Mutating a minibinder against a DUF5675 protein

The target is a DUF5675 domain-containing protein from Bacteroidota.

Target sequence: MRTKIIRVAEGKQSTLSQLYIDGIFQCYLLEDKIREVKIPKQTAIPEGNYTLRRNTWGGMNAEYRQKFPKLHKGMIEINGLPNFSFVYIHIGNTFKQTAGCPLCGFGFELVNGDYQVLRSKDAYQMIYPKLLAIAQGNEKGISIENNFQF

Starting binder sequence: DYYVKVFFSNDRGYHTIVIEITFDKVPNLLSVFVFFKFPDGDRVSIFPELEDNVLTIEIQLYLKKDDKNKKLTFTFKFKFGKKTYEVEVTV

In silico complex, binder last:
């Protein structure tokens, strides 16, 4: 699959991943803890093969339209997840700032046993045009895979 | 011993930087950490990729064209057993 999320490290309540497009590393993604039984707003999305799509409605779209009036053309949603809705790749630094959405960052830090991502706004501005093009193209697939090496 | 190769591209401010360090012996990746400094002084940690005896860092950045006199310096700190090594790369 051209677009891949590879989970590489775990904290106490967080999961750190690498985003790849066509085999090329793009940025880190931060998620909540992986759980066999979902705890709402505290659970990473399941492994699997999904699709990226553009989502243009709702409160987060309104917020990002104000923050990025030139860049924003809709949120980038991971679609097809079982028991999860409105999962976007978006800006944030800590697992407490997500309810299951992957948060992008250019680098990371380990703080009190949990990962944080850094430079999230810069990373978002870099990857968003790429993800939007993928979501609007013919190869919209995205895979999520565990490969904890770190 | 090790060799360092750097590949650099700039497409309208979108920079791709690939740093490859080739070792004589396969390093223990769990002992390796890498940090990198932005032009504004911020530092972050990143994970390298290790395949065989080659340690790879690939970074994509947007930098405005009027920053053409600024250089990006990457510091690799890595550890094999008790020895610590530091490599600086400027692009």
């Amino acid at each position: 699959m051209r677009t891949k999320i590879i989970r590489v490290a775990e904290g106490k309540q967080s999961t750190l991943s690498q985003l790849y497009i066509d085999g090329i590393f793009q940025c880190y993604l931060l998620e909540d803890k992986i759980r066999e039984v979902k705890i709402p707003k505290q659970t990473a999305i399941p492994e699997g093969n999904y699709t990226l799509r553009r989502n243009t409605w709702g409160g987060m779209n309104a917020e990002y339209r104000q923050k990025f009036p030139k860049l924003h053309k809709g949120m980038i949603e991971i679609n097809g997840l079982p028991n999860f809705s409105f999962v976007y790749i978006h800006i944030g630094n800590t697992f407490k700032q997500t309810a299951g959405c992957p948060l992008c960052g250019f680098g990371f830090e380990l703080v009190n046993g949990d990962y944080q991502v850094l430079r999230s706004k810069d990373a978002y501005q870099m990857i968003y045009p790429k993800l939007l093009a993928i979501a609007q193209g013919n190869e919209k697939g995205i895979s999520i895979e565990n490969n904890f090496q770190f | 011993d090790y060799y360092v190769k750097v590949f650099f591209s700039n497409d309208r401010g979108y920079h791709t930087i690939v740093i490859e360090i080739t070792f004589d012996k396969v390093p223990n990746l769990l002992s390796v950490f890498v940090f990198f400094k932005f032009p504004d002084g911020d530092r972050v940690s990143i994970f390298p990729e290790l395949e065989d005896n080659v340690l790879t860092i690939e970074i994509q950045l947007y930098l405005k064209k009027d920053d053409k006199n600024k250089k990006l310096t990457f510091t690799f700190k890595f550890k094999f057993g008790k020895k610590t090594y530091e490599v600086e790369v400027t692009v």

The structures and binding effects described here may be plausible, but all are computed rather than measured.

What do S45D and E58Q do to the starting binder, our first reference? The variant ranks worse. The mutations add a negative charge to binder strand 4 and remove one from strand 6, but neither design has a reliable placement on the target, so contacts cannot explain the result.

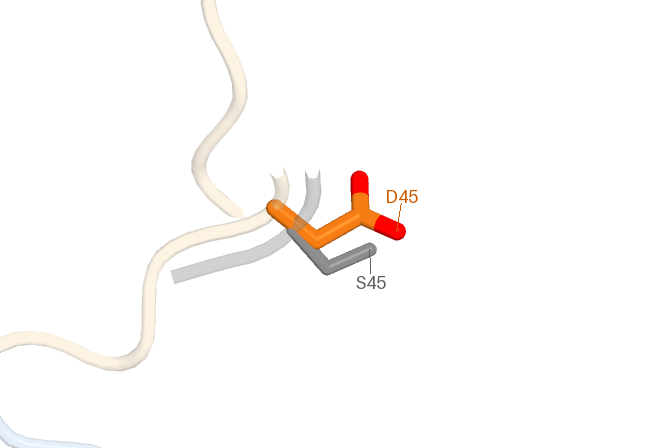
S45D, with the old binder laid onto the new pose and no target residue near enough to draw; close-ups show old side chains in gray, new ones in orange and target residues in blue. Dashes in these pictures mark polar contacts in a single prediction; only those that persist from model to model count as bonds in the text.

How about F38W, F47H and Q60N? This set ranks lower than the reference. It enlarges a ring on strand 3, makes a loop ring more polar and shortens an amide side chain on strand 6, and the binding mode remains uncertain.

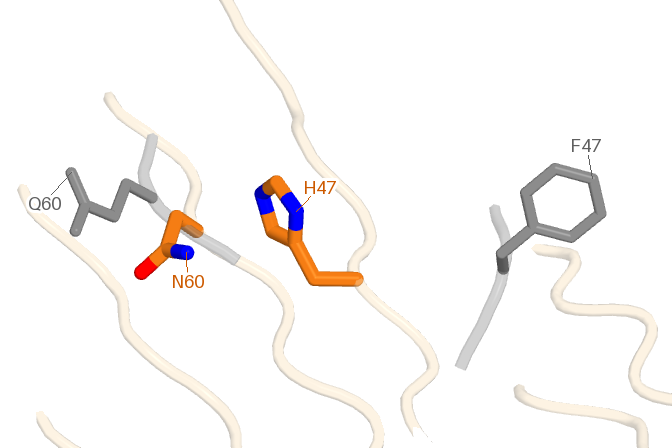
F47H and Q60N, with the old binder laid onto the new pose and no target residue within drawing range.

Do F38N, V44M and F47I help? Together they are expected to hurt. Two aromatic rings go and strand 4 gains a flexible methionine, again without a dependable complex to interpret.

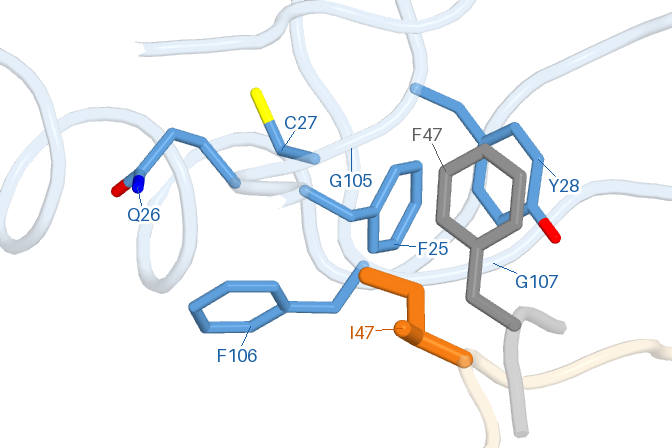
F47I, with the old binder overlaid on the new pose, near target F25, Y28 and F106.

What happens with F47L, E49T and I59V? The variant underperforms in silico. All three side chains shrink and strand 5 loses a charge, but the docking is too uncertain to say what matters.

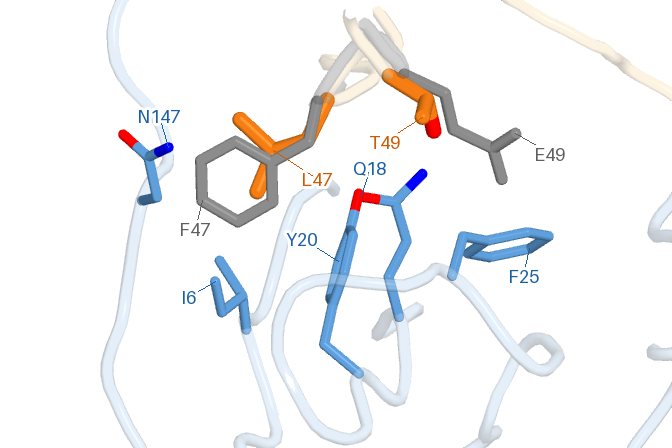
F47L and E49T, with the old binder overlaid on the new pose, near target Q18, Y20 and F25.

And F38R, E49G and E58R? These rank worse, so the starting design remains the reference. The binder becomes considerably more positive without finding a convincing position on the target.

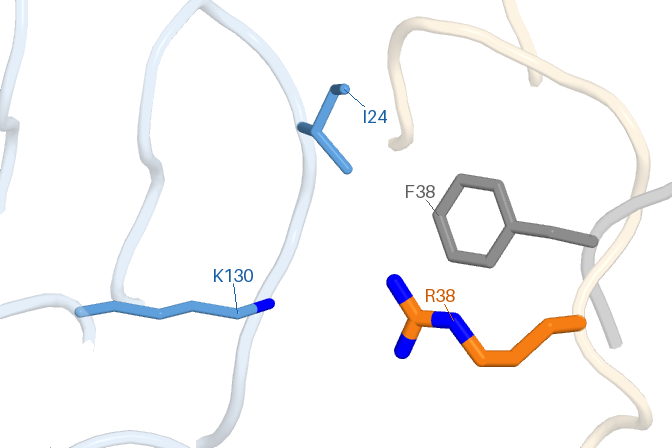
F38R, with the old binder overlaid on the new pose, near target I24 and K130.

What if E58R comes with D11E and L61Y instead? This variant ranks better and becomes the reference. A credible interface appears: binder E11 forms a salt bridge with target K130, binder R58 lies against target F25, and binder Y61 grazes target R119. Glutamate reaches farther than aspartate, and arginine can pack well against an aromatic ring. Either may contribute, although E58R was not enough in the previous combination.

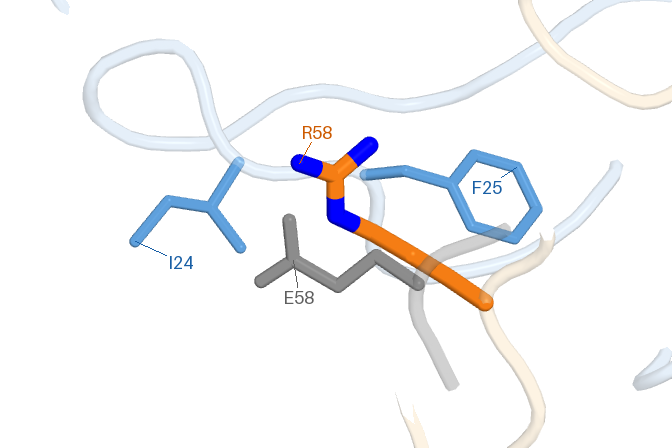
E58R beside target I24 and F25.

Do R12F and Q60M make a difference? The ranking is essentially unchanged, and neither is kept. Binder position 12 loses a faint contact with target P129. Methionine at 60 retains glutamine's packing against target F106 and M126 but drops target Q26, so the added hydrophobic surface finds no new partner.

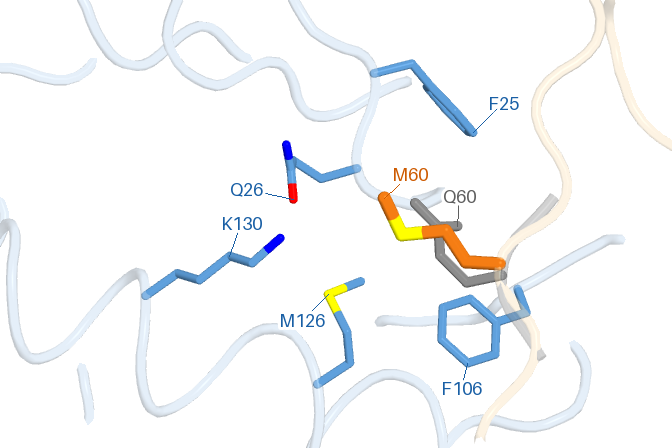
Q60M with target Q26, F106 and M126.

How do V32M, D42N and R43W fare? They rank far worse, and the binder can no longer be placed reliably. In the reference, binder V32 rests on target F150, binder D42 forms a salt bridge with target R119, and binder R43 brushes target L118. Asparagine lacks the charge for that bridge, a plausible cause, though the two bulkier replacements could also be responsible.

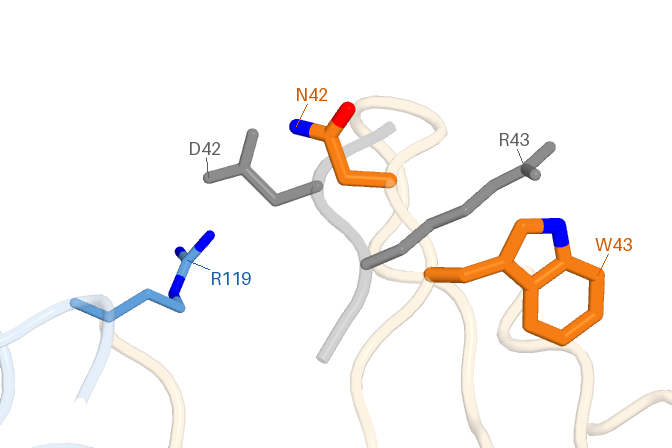
D42N and R43W near target R119, with the variant laid onto the earlier design's pose.

What about V44H, P48F and R58L? This combination ranks far lower and also leaves the binding mode unresolved. Before the change, binder V44 sits against target G107 and L118, binder P48 just reaches target F150, and binder R58 meets target F25. A polar histidine may fit poorly in valine's nonpolar site, but its effect cannot be separated from the others.

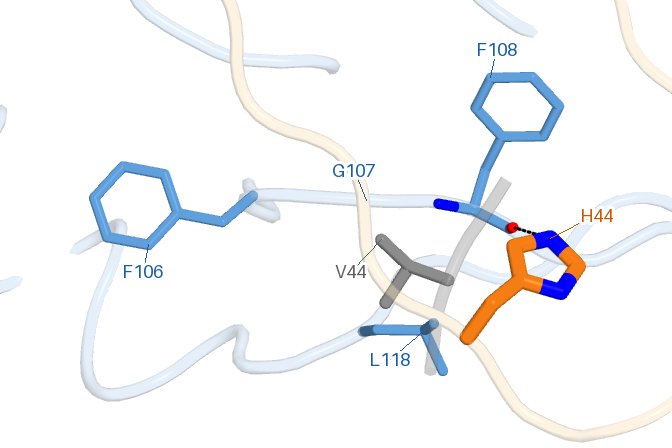
V44H among target F106, G107, F108 and L118.

What comes of V32G, V44M and F47I? The variant outperforms the reference in silico and replaces it. Binder M44 packs against target F106 and G107, where valine met G107 and L118. In the binder's loop, I47 keeps target V8, Y28, F108 and F150 and the backbone hydrogen bond to Y28, while trading target A9 and L16 for Q18.

Glycine at 32 gives up most of its contact with target F150, and neighboring binder F33 now packs against target Y115 and F150, perhaps because it has more room. V44M and F47I ranked worse alongside F38N in the starting design, so their value may depend on context.

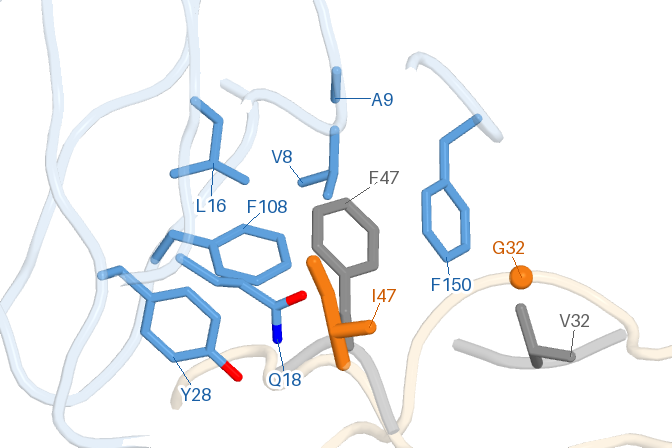
F47I and V32G with target V8, Q18, Y28, F108 and F150.

Where do Y14V, F33W and R43F land? They rank below the reference. On strand 2, valine at 14 keeps target M126 but loses D122 and Q125. Tryptophan at 33 keeps target F108 but exchanges Y115 and F150 for L110, suggesting a poorer fit among those rings. Binder position 43 remains peripheral. Elsewhere, binder E49 gains a hydrogen bond to target Y20, but binder K64 approaches target R119, a possible repulsion.

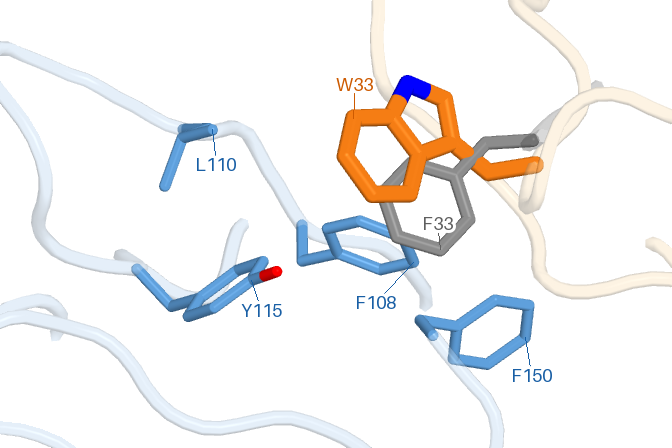
F33W with target F108, L110, Y115 and F150.

What is the effect of V4L, L29M and Q60V? They are expected to help, and all three are carried forward. Binder positions 4 and 29 have no consistent target contact before or after. Valine at 60 gives up a hydrogen bond to the backbone of target Q26 but stays against target F106, while binder E49 gains a hydrogen bond to target Y20. Valine's preference for strands may matter, as may changes within the binder's fold.

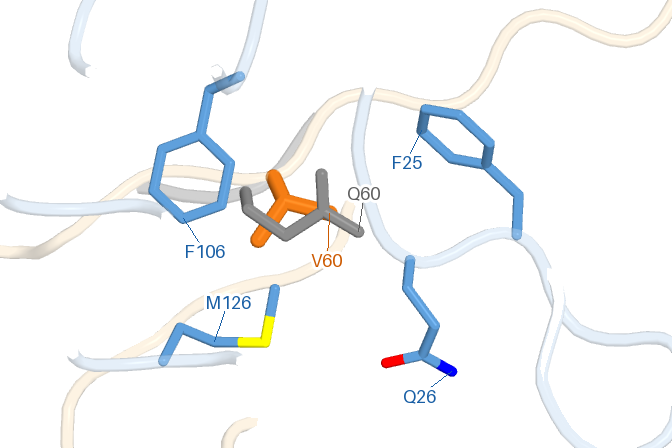
Q60V with target F25, Q26, F106 and M126.

How does a variant with K25E, F33I and S45N compare? It ranks worse. Isoleucine at 33 holds only target F108, losing Y115 and F150. Binder N45 preserves serine's backbone pairing with target F108 and adds a hydrogen bond to that backbone, while binder position 25 stays off the interface. The lost aromatic packing may outweigh the extra bond.

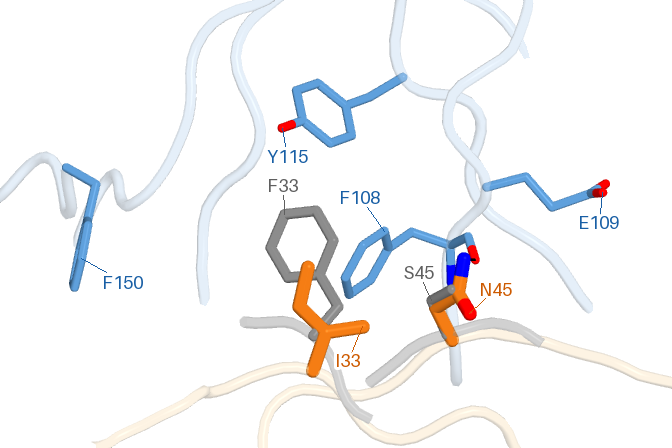
S45N and F33I with target F108, E109, Y115 and F150.

And if F33I is combined with R12E and V60A? This also ranks lower. Binder I33 now keeps only target F150, position 12 loses its light touch on target P129, and the smaller A60 still meets target F106. Hydrogen bonds from binder Y14 and E49 to the target disappear too. Every variant replacing F33 has underperformed, which suggests that phenylalanine suits this site, although none changes it alone.

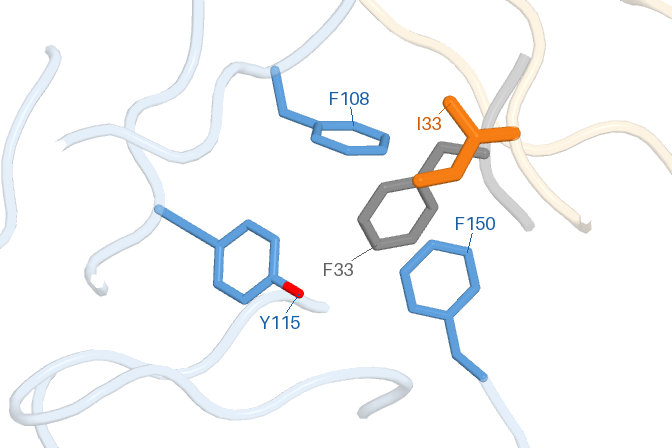
F33I with target F108, Y115 and F150.

What do Y14M and I46L bring? The variant ranks far higher and becomes the reference. Yet both positions lose packing. Binder M14 retains target M126 but gives up tyrosine's contacts with target F106 and D122, including a hydrogen bond to the D122 backbone. Binder L46 only skims target Y28, where isoleucine packed, and target F106 through F108.

The gains lie elsewhere: binder M44 reaches target L118, and binder Y62 settles against target F106 and D122. Removing one tyrosine may let another take its place, though the two mutations are not tested separately.

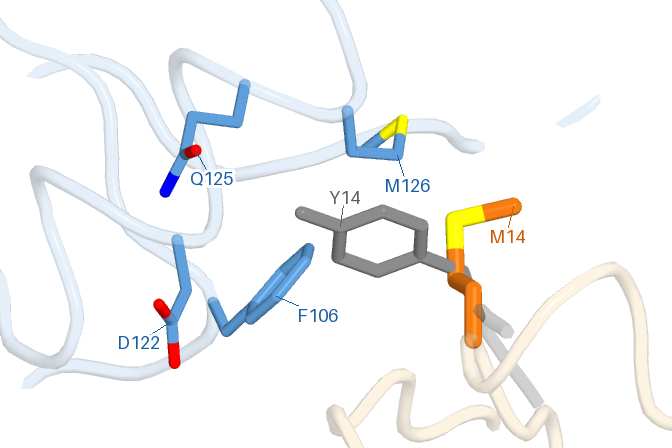
Y14M with target F106, D122, Q125 and M126.

Are F38W and R58M useful? The pair is expected to hurt. Binder position 38 still lies against target R119, and position 58 against target F25, so the direct contacts explain little. Binder Y62 does lose target F106, which points to a possible indirect cost.

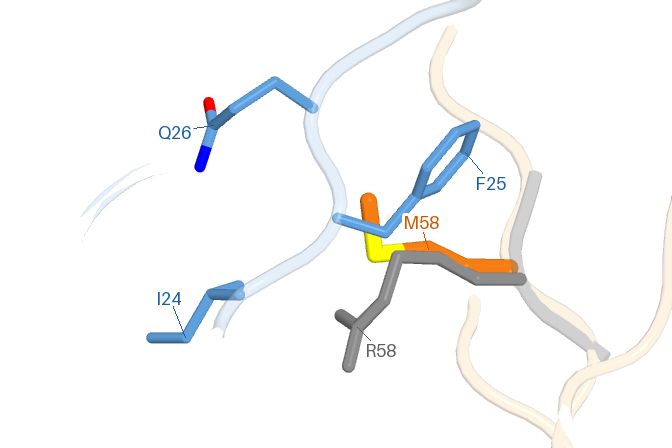
R58M with target I24, F25 and Q26.

What follows from P27V, L50V and Y62K? The variant underperforms the reference in silico. Binder positions 27 and 50 make no lasting target contact in either design. Binder Y62 packs against target F106 and D122 and hydrogen-bonds to the backbone of target M126, whereas lysine scarcely reaches D122 despite its opposite charge. Binder M14 moves onto target F106 and D122, and binder E11 bridges to target K130, but contacts with target L118 and Y20 are lost. Losing the tyrosine is the likeliest explanation.

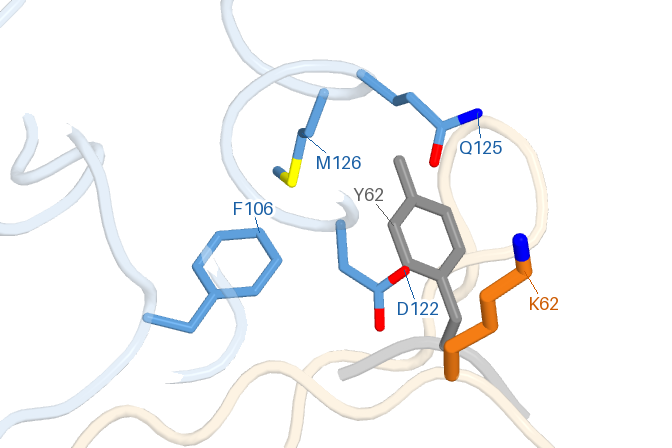
Y62K with target F106, D122, Q125 and M126.

Which design is best overall? It is the reference established by Y14M and I46L, which also carries V4L, D11E, L29M, V32G, V44M, F47I, E58R, Q60V and L61Y. It ranks far better than the start and has a confidently predicted interface.

Final binder sequence: DYYLKVFFSNERGMHTIVIEITFDKVPNMLSGFVFFKFPDGDRMSLIPELEDNVLTIRIVYYLKKDDKNKKLTFTFKFKFGKKTYEVEVTV

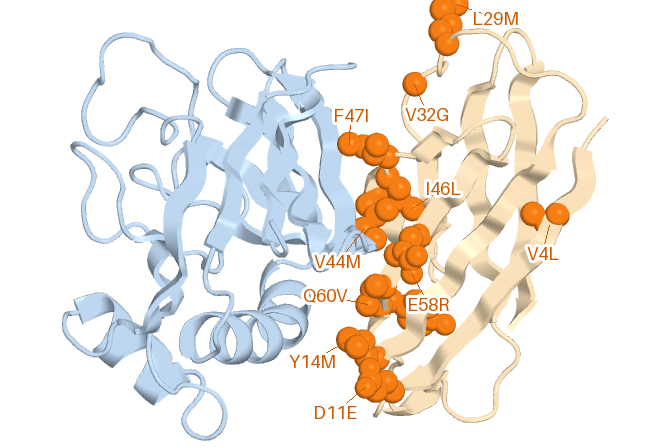
The final complex, with the target pale blue, the binder pale orange and side chains that differ from the start as orange spheres.

So what does this target want from a binder? The predictions favor broad nonpolar packing on its aromatic residues, organized around a backbone hydrogen bond between binder S45 and target F108. Aliphatic side chains do much of this: binder I47 against target V8, Y28, F108 and F150, binder M44 and V60 against target F106, and binder M14 against target M126. Rings are favored at binder F33, among target F108, Y115 and F150, and at binder Y62, against target F106 and D122.

Around that core, the preferred design keeps an acidic D42 and an aromatic F38 facing target R119, a hydrogen-bonding E49 facing target Y20, and a long R58 against target F25. The predictions disfavor variants that replace binder F33 or Y62, neutralize D42 or put histidine at 44, although each of those mutations was tried only alongside others.